# Designing a minibinder against a RelE/ParE family toxin

The starting design was a helical minibinder of 87 residues, modelled against a type II toxin-antitoxin system RelE/ParE family toxin from an unclassified Roseomonas.

Target sequence: MRLVWSAEARQLLSEIRLFIAQDNPSAARATVAAIRATAELLLEYPEAGRAEAELGSRRLPVPRTPYRLHSEVRQDRIVILTVWHGARQWPPASS

Starting design: MSEKEKKVKELIKEAVEAIKEAKKEGENEETIIIYLVILGAIIVELFPDEKSALKAFVKQLEKLAEEHPEFKKAIKLVIDKVKKKLE

Backbone model:
Amino acid sequence: MRLVWSAEARQLLSEIRLFIAQDNPSAARATVAAIRATAELLLEYPEAGRAEAELGSRRLPVPRTPYRLHSEVRQDRIVILTVWHGARQWPPASS
Amino acid sequence: MSEKEKKVKELIKEAVEAIKEAKKEGENEETIIIYLVILGAIIVELFPDEKSALKAFVKQLEKLAEEHPEFKKAIKLVIDKVKKKLE
């Protein structure tokens, strides 16, 4: 089982790091580390979080951050589709 | 109390609250495992050369496992993962 980050998820992770690091480089590292560690644990616990049957994905809060992971299990991989800020309405435009 | 000790007490409190919330909200066991493993990892990072805080976290998890039999298996898995960091 492999962990794969979509292009969108990779870009968002970079933006999160840069945004936080402007004022607090230590917090930026901790937030990125929490996001990455949570994603890696999905390899051991692929049913973590809540299923979103309409979208065919799962959402999982990242502990101690305002972010959630949206992921999908495909064949022999878990794909991180996006990293979503919890203050934003989810799902966009469809609730 | 030092800033690190305050953070450890907050993390232990978060573990207790996470179990209570999981019970209330019907969270699955794997969600709880991930949360608790992340909390333990933070404690290891705060005290890389001292194991007393991690031992206190493990003792709290053992108490939670007895108090919440519906999550006992999940909490014991977390305890096993955390104990490997004590070795």
């Amino acid at each position: 089982m492999r962990l794969v980050w979509s292009a969108e998820a990779r870009q968002l992770l970079s933006e999160i790091r840069l945004f936080i690091a402007q004022d607090n480089p230590s917090a930026a590292r901790a937030t990125v580390a929490a996001i990455r560690a949570t994603a890696e644990l999905l390899l051991e616990y692929p049913e973590a979080g809540r299923a979103e049957a309409e979208l065919g994905s799962r959402r999982l809060p990242v502990p101690r951050t305002p972010y959630r992971l949206h992921s999908e299990v495909r064949q022999d991989r878990i794909v991180i589709l996006t990293v979503w800020h919890g203050a934003r309405q989810w799902p966009p435009a469809s609730s | 109390m030092s800033e690190k000790e305050k953070k450890v007490k907050e993390l232990i409190k978060e573990a207790v609250e996470a179990i209570k919330e999981a019970k209330k909200e019907g969270e699955n066991e794997e969600t709880i495992i991930i949360y608790l493993v992340i909390l333990g990892a933070i404690i290891v990072e705060l005290f890389p050369d001292e194991k007393s805080a991690l031992k206190a976290f493990v003792k709290q998890l053992e108490k939670l496992a007895e108090e919440h039999p519906e999550f006992k298996k999940a909490i014991k898995l977390v305890i096993d993962k955390v104990k490997k960091k004590l070795e």

Every structure and binding effect described here was computed, and none was measured.

The binder's second helix laid Ile33, Ile34, Val37 and Ile38 across a largely nonpolar target patch that included Leu41, Tyr45 and Pro63. Nearby, binder Asn28, Glu30 and Thr31 hydrogen-bonded to the backbone of the target's Glu47–Gly49 loop. Binder Leu11, Glu14 and Leu39 met the target's Arg64, while binder Glu27 and Lys81 formed salt bridges with target Arg50 and Glu44, respectively.

Each trial was compared with the reference, the best design up to that point. Changes always refer to binder residues.

## Trial 1: p.Leu11Ala, p.Leu39Arg

With p.Leu11Ala and p.Leu39Arg, predicted affinity worsened sharply. Both leucines had rested against the target's Arg64, and the variant could not be placed reliably. Shortening one and making the other positive may have removed support for that arginine.

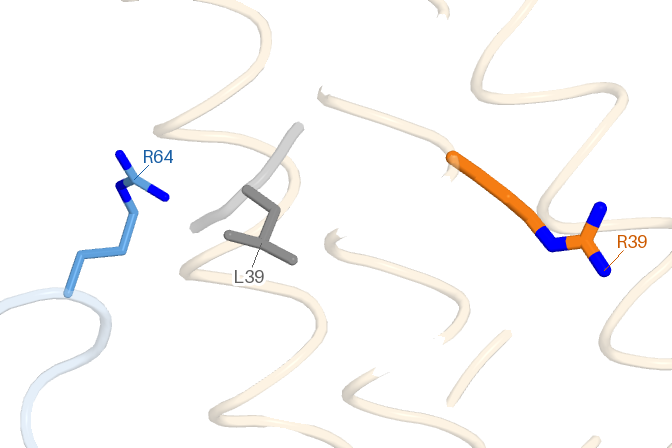
p.Leu39Arg near target Arg64, with the variant laid onto the earlier pose (in close-ups, old side chains are gray, new ones orange and target residues blue). The close-ups each come from a single predicted structure, whose polar contacts are dashed; only those that persist from model to model count as bonds in the text.

## Trial 2: p.Ile34Val, p.Ile38Val, p.Leu39Ile

The computed effect of p.Ile34Val, p.Ile38Val and p.Leu39Ile on binding was unfavorable. In helix 2, residue 34 lost the target's Leu42, residue 38 lost its Leu41, and residue 39 left its Arg64. Contacts appeared with target Ala34 and Thr38, but binder Asn28 and Glu30 lost some backbone hydrogen bonding. The trimmed helix may have seated less well.

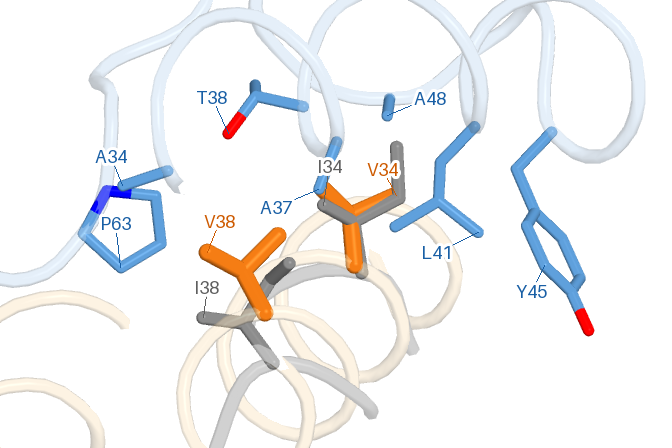
p.Ile34Val and p.Ile38Val with target residues including Thr38, Leu41, Tyr45 and Pro63.

## Trial 3: p.Val8Leu, p.Glu25Asp, p.Lys85Glu

Together, p.Val8Leu, p.Glu25Asp and p.Lys85Glu likely made the binder neither tighter nor looser, and were not kept. Positions 8 and 85 had no lasting hold on the target, and either acid at 25 only grazed its Arg50.

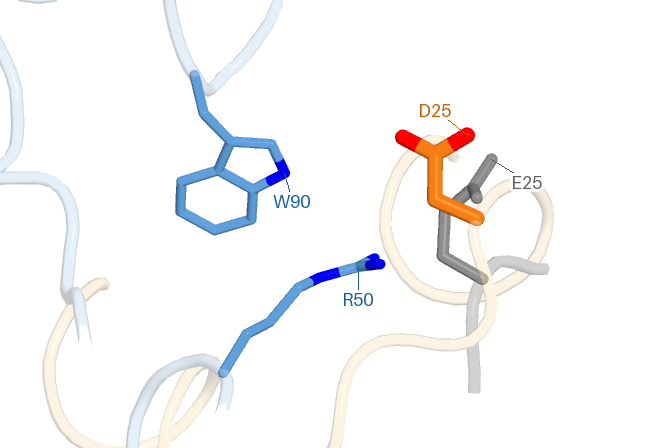
p.Glu25Asp with target Arg50 and Trp90.

## Trial 4: p.Lys7Tyr, p.Glu14Ala, p.Asn28Asp

Under p.Lys7Tyr, p.Glu14Ala and p.Asn28Asp, modelled target engagement fell steeply, and no dependable pose emerged. Lys7 had only brushed the target's Arg64, but Glu14 had formed a salt bridge with it. Asn28 had bonded to the target's loop backbone, and aspartate lacks its side-chain hydrogen-bond donor. Either loss could have mattered.

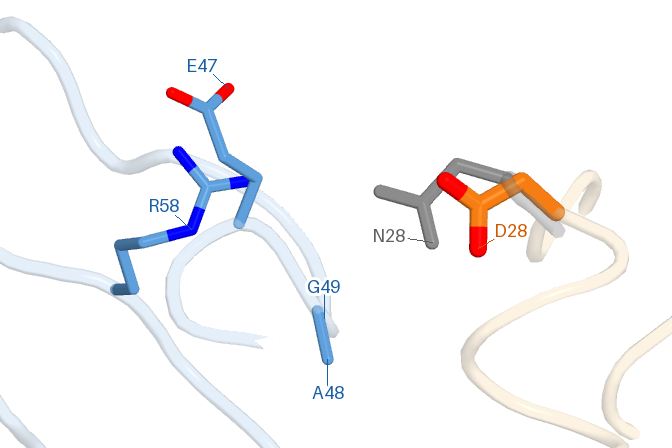
p.Asn28Asp with target Glu47, Ala48, Gly49 and Arg58.

## Trial 5: p.Glu27Tyr, p.Ala41Lys

One would expect the p.Glu27Tyr, p.Ala41Lys variant to bind more tightly, and it became the reference. Loop residue 27 traded its salt bridge with target Arg50 for ring packing against target Gly49, Arg50, Arg59 and Pro61. Aromatic rings sit well against arginine and proline. Lys41 made no persistent contact, so the tyrosine was the likelier contributor.

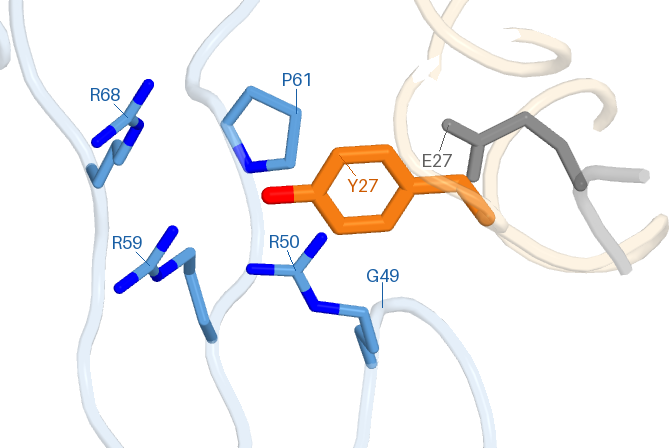
p.Glu27Tyr with target Gly49, Arg50, Arg59, Pro61 and Arg68.

## Trial 6: p.Val37Thr, p.Ile38Leu

After p.Val37Thr and p.Ile38Leu, predicted affinity worsened. Thr37 still met the target's Leu41, but brought a hydroxyl to a nonpolar contact, a plausible cost. Leu38 kept the old partners and added target Thr38, while binder Thr31 lost target Pro61.

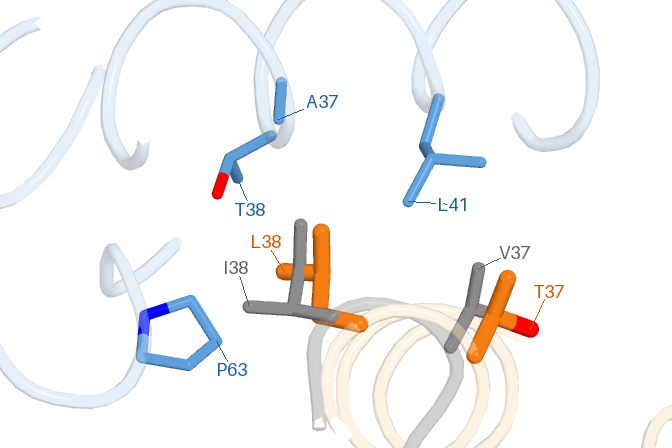
p.Val37Thr and p.Ile38Leu with target Ala37, Thr38, Leu41 and Pro63.

## Trial 7: p.Tyr35Leu, p.Leu39Arg

For p.Tyr35Leu with p.Leu39Arg, the computed verdict was neutral, and the reference stood. Leu35 preserved the contact with target Pro63. Arg39 put a like charge beside target Arg64, perhaps offset by a new salt bridge from binder Glu10, and binder Tyr27 lost much of its packing. Arg39 was tolerable here, which shifted suspicion in trial 1 toward p.Leu11Ala.

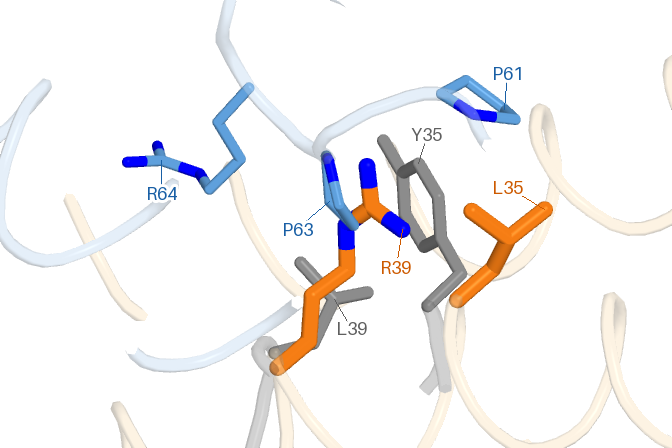
p.Tyr35Leu and p.Leu39Arg with target Pro61, Pro63 and Arg64.

## Trial 8: p.Glu25Arg, p.Asn28Arg

Introducing p.Glu25Arg and p.Asn28Arg likely made a far looser binder. Residue 25 lost a backbone hydrogen bond to target Arg50 and approached target Arg68. Arg28 still bonded to the target's Glu47 backbone but lay near its Arg58. Repulsion was a plausible cause, and binder Glu30 also lost its bonds to the target loop.

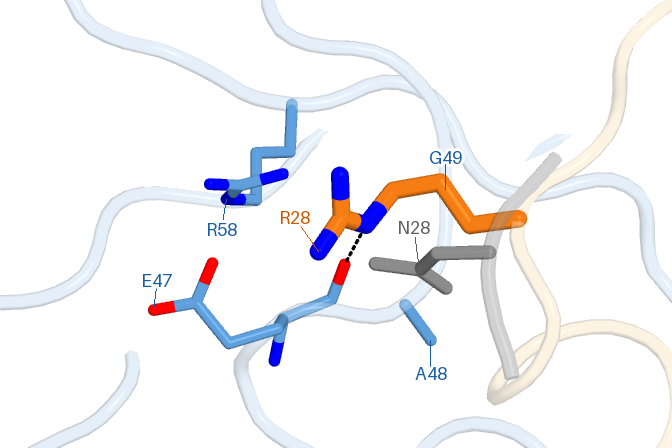
p.Asn28Arg with target Glu47, Ala48, Gly49 and Arg58.

## Trial 9: p.Glu30Gln, p.Val37Leu, p.Ile38Val

With p.Glu30Gln, p.Val37Leu and p.Ile38Val, modelled engagement improved, and all three entered the reference. Gln30 kept the hydrogen bonds to the target's Glu47 and Ala48 backbone without placing a negative charge beside Glu47. The longer Leu37 reached target Tyr45 as well as Leu41, while Val38 exchanged target Leu41 for Thr38. Charge relief and fuller packing may both have helped.

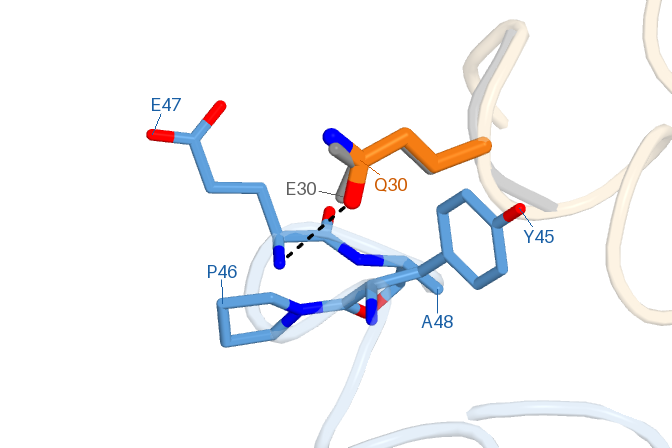
p.Glu30Gln with target Tyr45, Pro46, Glu47 and Ala48.

## Trial 10: p.Glu14Lys, p.Leu37Pro

The p.Glu14Lys, p.Leu37Pro variant would be expected to bind more weakly. Lys14 replaced the salt bridge to target Arg64 with a like-charge encounter. Pro37 kept target Leu41 but lost Tyr45, and proline also tends to strain a helix. Either change could explain the decline.

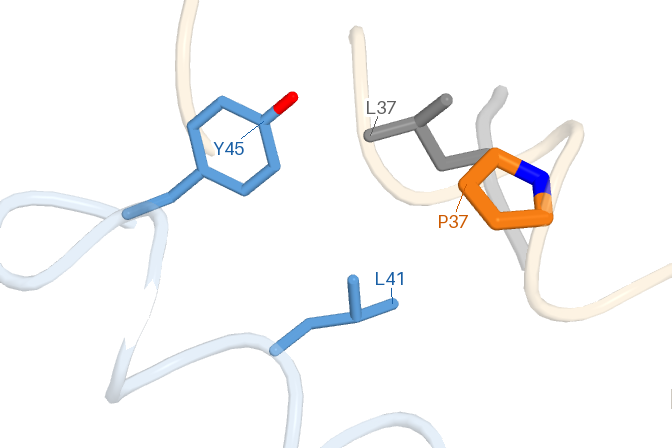
p.Leu37Pro with target Leu41 and Tyr45.

## Trial 11: p.Glu25Trp, p.Leu37Thr

Predicted affinity worsened with p.Glu25Trp and p.Leu37Thr. Residue 25 lost its backbone bond to target Arg50, and the shorter Thr37 no longer reached target Tyr45. Together with trials 6 and 10, this suggested that position 37 suited a nonpolar, helix-compatible side chain.

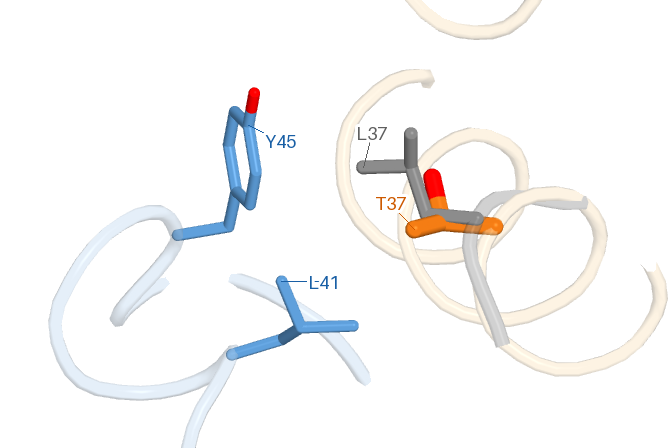
p.Leu37Thr with target Leu41 and Tyr45.

## Trial 12: p.Leu11Met, p.Leu77Lys

The computed effect of p.Leu11Met and p.Leu77Lys on binding was neutral, so neither was carried forward. Methionine, also long and nonpolar, lay against the target's Arg64 as leucine had. Residue 77, in helix 4, gave up only a marginal contact with target Tyr45.

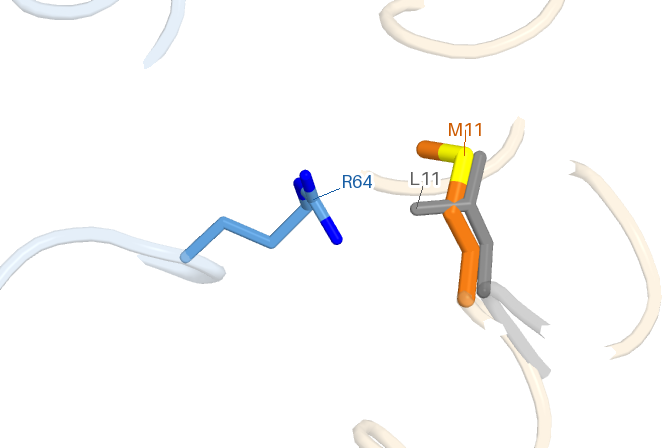
p.Leu11Met with target Arg64.

## Trial 13: p.Glu14Tyr, p.Asn28Tyr, p.Tyr35Gln

Combining p.Glu14Tyr, p.Asn28Tyr and p.Tyr35Gln likely loosened binding greatly. Tyr14 touched target Arg64 but could form no salt bridge, and Tyr28 lost the bond to the target's Glu47 backbone. Gln35 stayed against target Pro63 and bonded to the Pro61 backbone, apparently too little to compensate.

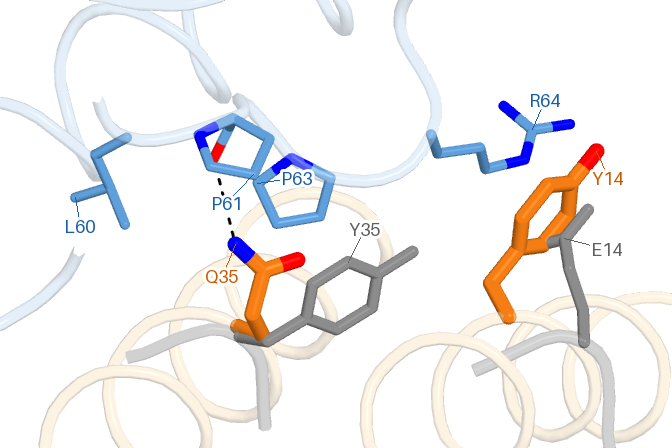
p.Tyr35Gln and p.Glu14Tyr with target Leu60, Pro61, Pro63 and Arg64.

## Trial 14: p.Tyr27Gln, p.Ile42Asn

Under p.Tyr27Gln and p.Ile42Asn, modelled engagement was reduced. Gln27 kept much of the ring's packing and added hydrogen bonds to the target's Arg50 and Arg59 backbone. In helix 2, Asn42 only skimmed target Arg64, against which isoleucine had nestled. The new bonds seemingly did not repay the lost nonpolar surface.

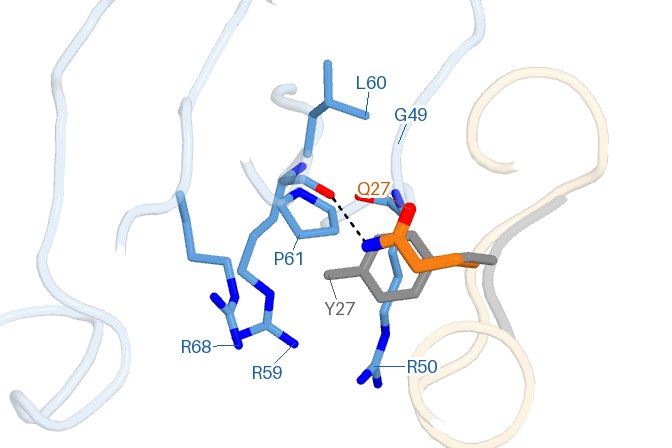
p.Tyr27Gln with target residues including Gly49, Arg50, Arg59 and Pro61.

## Trial 15: p.Tyr27Lys, p.Leu77Asn

One would expect p.Tyr27Lys with p.Leu77Asn to bind much more weakly. Lys27 held none of the tyrosine's contacts, perhaps repelled by the target's arginines, and binder Thr31 lost target Leu60 and Pro61. Asn77 gained a hydrogen bond to target Tyr45, leaving position 27 the likelier cause.

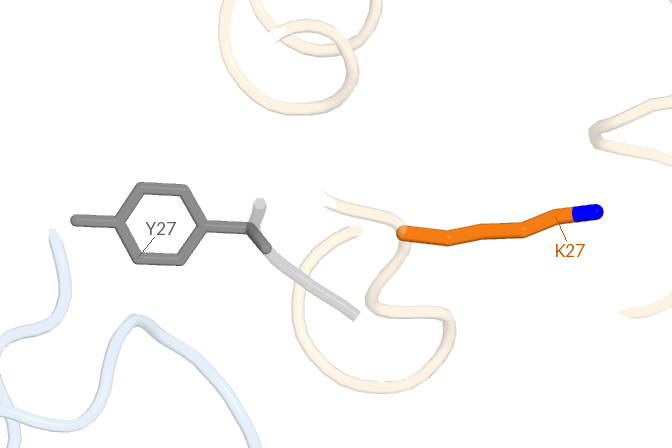
p.Tyr27Lys, with the old binder laid onto the new pose and no target residue near enough to draw.

## Trial 16: p.Leu39Met, p.Lys41Asp

After p.Leu39Met and p.Lys41Asp, predicted affinity dropped sharply. Met39 made fuller contact with target Arg64, while Asp41 lost a faint touch on target Ala37. Binder Tyr27 lost target Arg59, and binder Thr31 lost target Pro61. These shifts did not readily explain so large a decline.

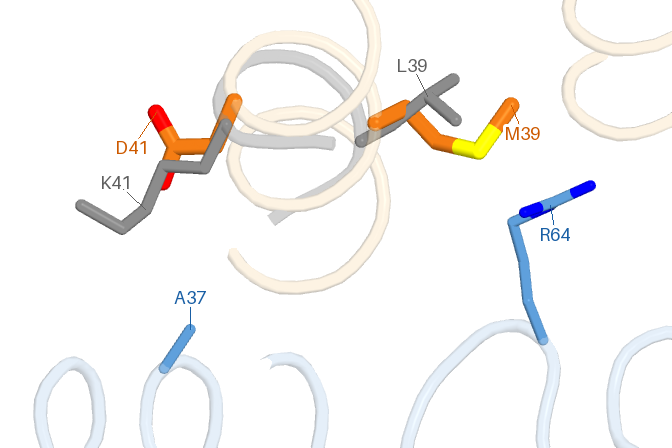
p.Leu39Met and p.Lys41Asp with target Ala37 and Arg64.

## Trial 17: p.Glu25Asp, p.Tyr27Glu

For p.Glu25Asp with p.Tyr27Glu, the computed verdict on binding was unfavorable. Asp25 kept the backbone bond to target Arg50, whereas Glu27 retained target Gly49 and Arg50 but lost Arg59 and Pro61. Since Asp25 had been tolerated in trial 3, the missing ring was the probable cause.

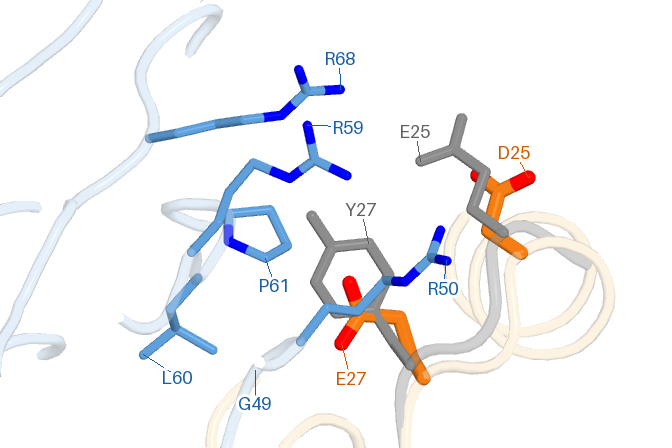
p.Tyr27Glu and p.Glu25Asp with target residues including Arg50, Arg59 and Pro61.

## Trial 18: p.Ala22Met, p.Thr31Ser

Together, p.Ala22Met and p.Thr31Ser likely made a tighter binder, and both were kept. Met22 reached from helix 1 to target Pro61, which alanine had not done. Ser31 preserved the bond to the target's Gly49 backbone but gave up contact with its Leu60 and Pro61, while binder Ile34 gained target Leu60. The smaller serine may have made room for the methionine.

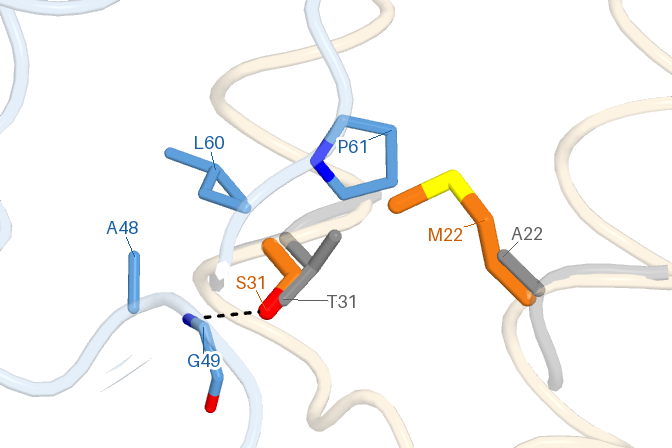
p.Thr31Ser and p.Ala22Met with target Ala48, Gly49, Leu60 and Pro61.

## The final design and what the target favors

The best design carried p.Ala22Met, p.Glu27Tyr, p.Glu30Gln, p.Thr31Ser, p.Val37Leu, p.Ile38Val and p.Ala41Lys. Its interface was modelled with confidence, and its predicted binding was far better than that of the start.

Final design: MSEKEKKVKELIKEAVEAIKEMKKEGYNEQSIIIYLLVLGKIIVELFPDEKSALKAFVKQLEKLAEEHPEFKKAIKLVIDKVKKKLE

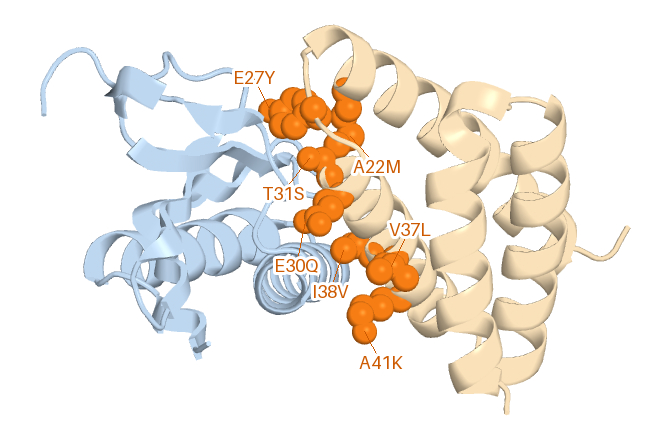
The final complex, with the target pale blue, the binder pale orange and side chains that differ from the start as orange spheres.

Because changes came in groups, preferences at single positions remained inferences. The predictions favored a nonpolar face on helix 2, with Ile33, Ile34, Leu37 and Val38 covering the patch around the target's Leu41, Tyr45 and Pro63. They also favored an aromatic ring at binder position 27, against target Arg50, Arg59 and Pro61, with Met22 alongside.

Along the target's Glu47–Gly49 backbone, the preferred partners were neutral hydrogen bonders: binder Asn28, Gln30 and Ser31. Around target Arg64, the predictions favored an acid at binder position 14 and sizeable nonpolar side chains at 11 and 42.

They argued against replacing the binder's Asn28 or Glu14, shrinking Leu11 to alanine, placing threonine or proline at 37, and putting positive charge at 14, 25, 27 or 28, which faced the target's arginines.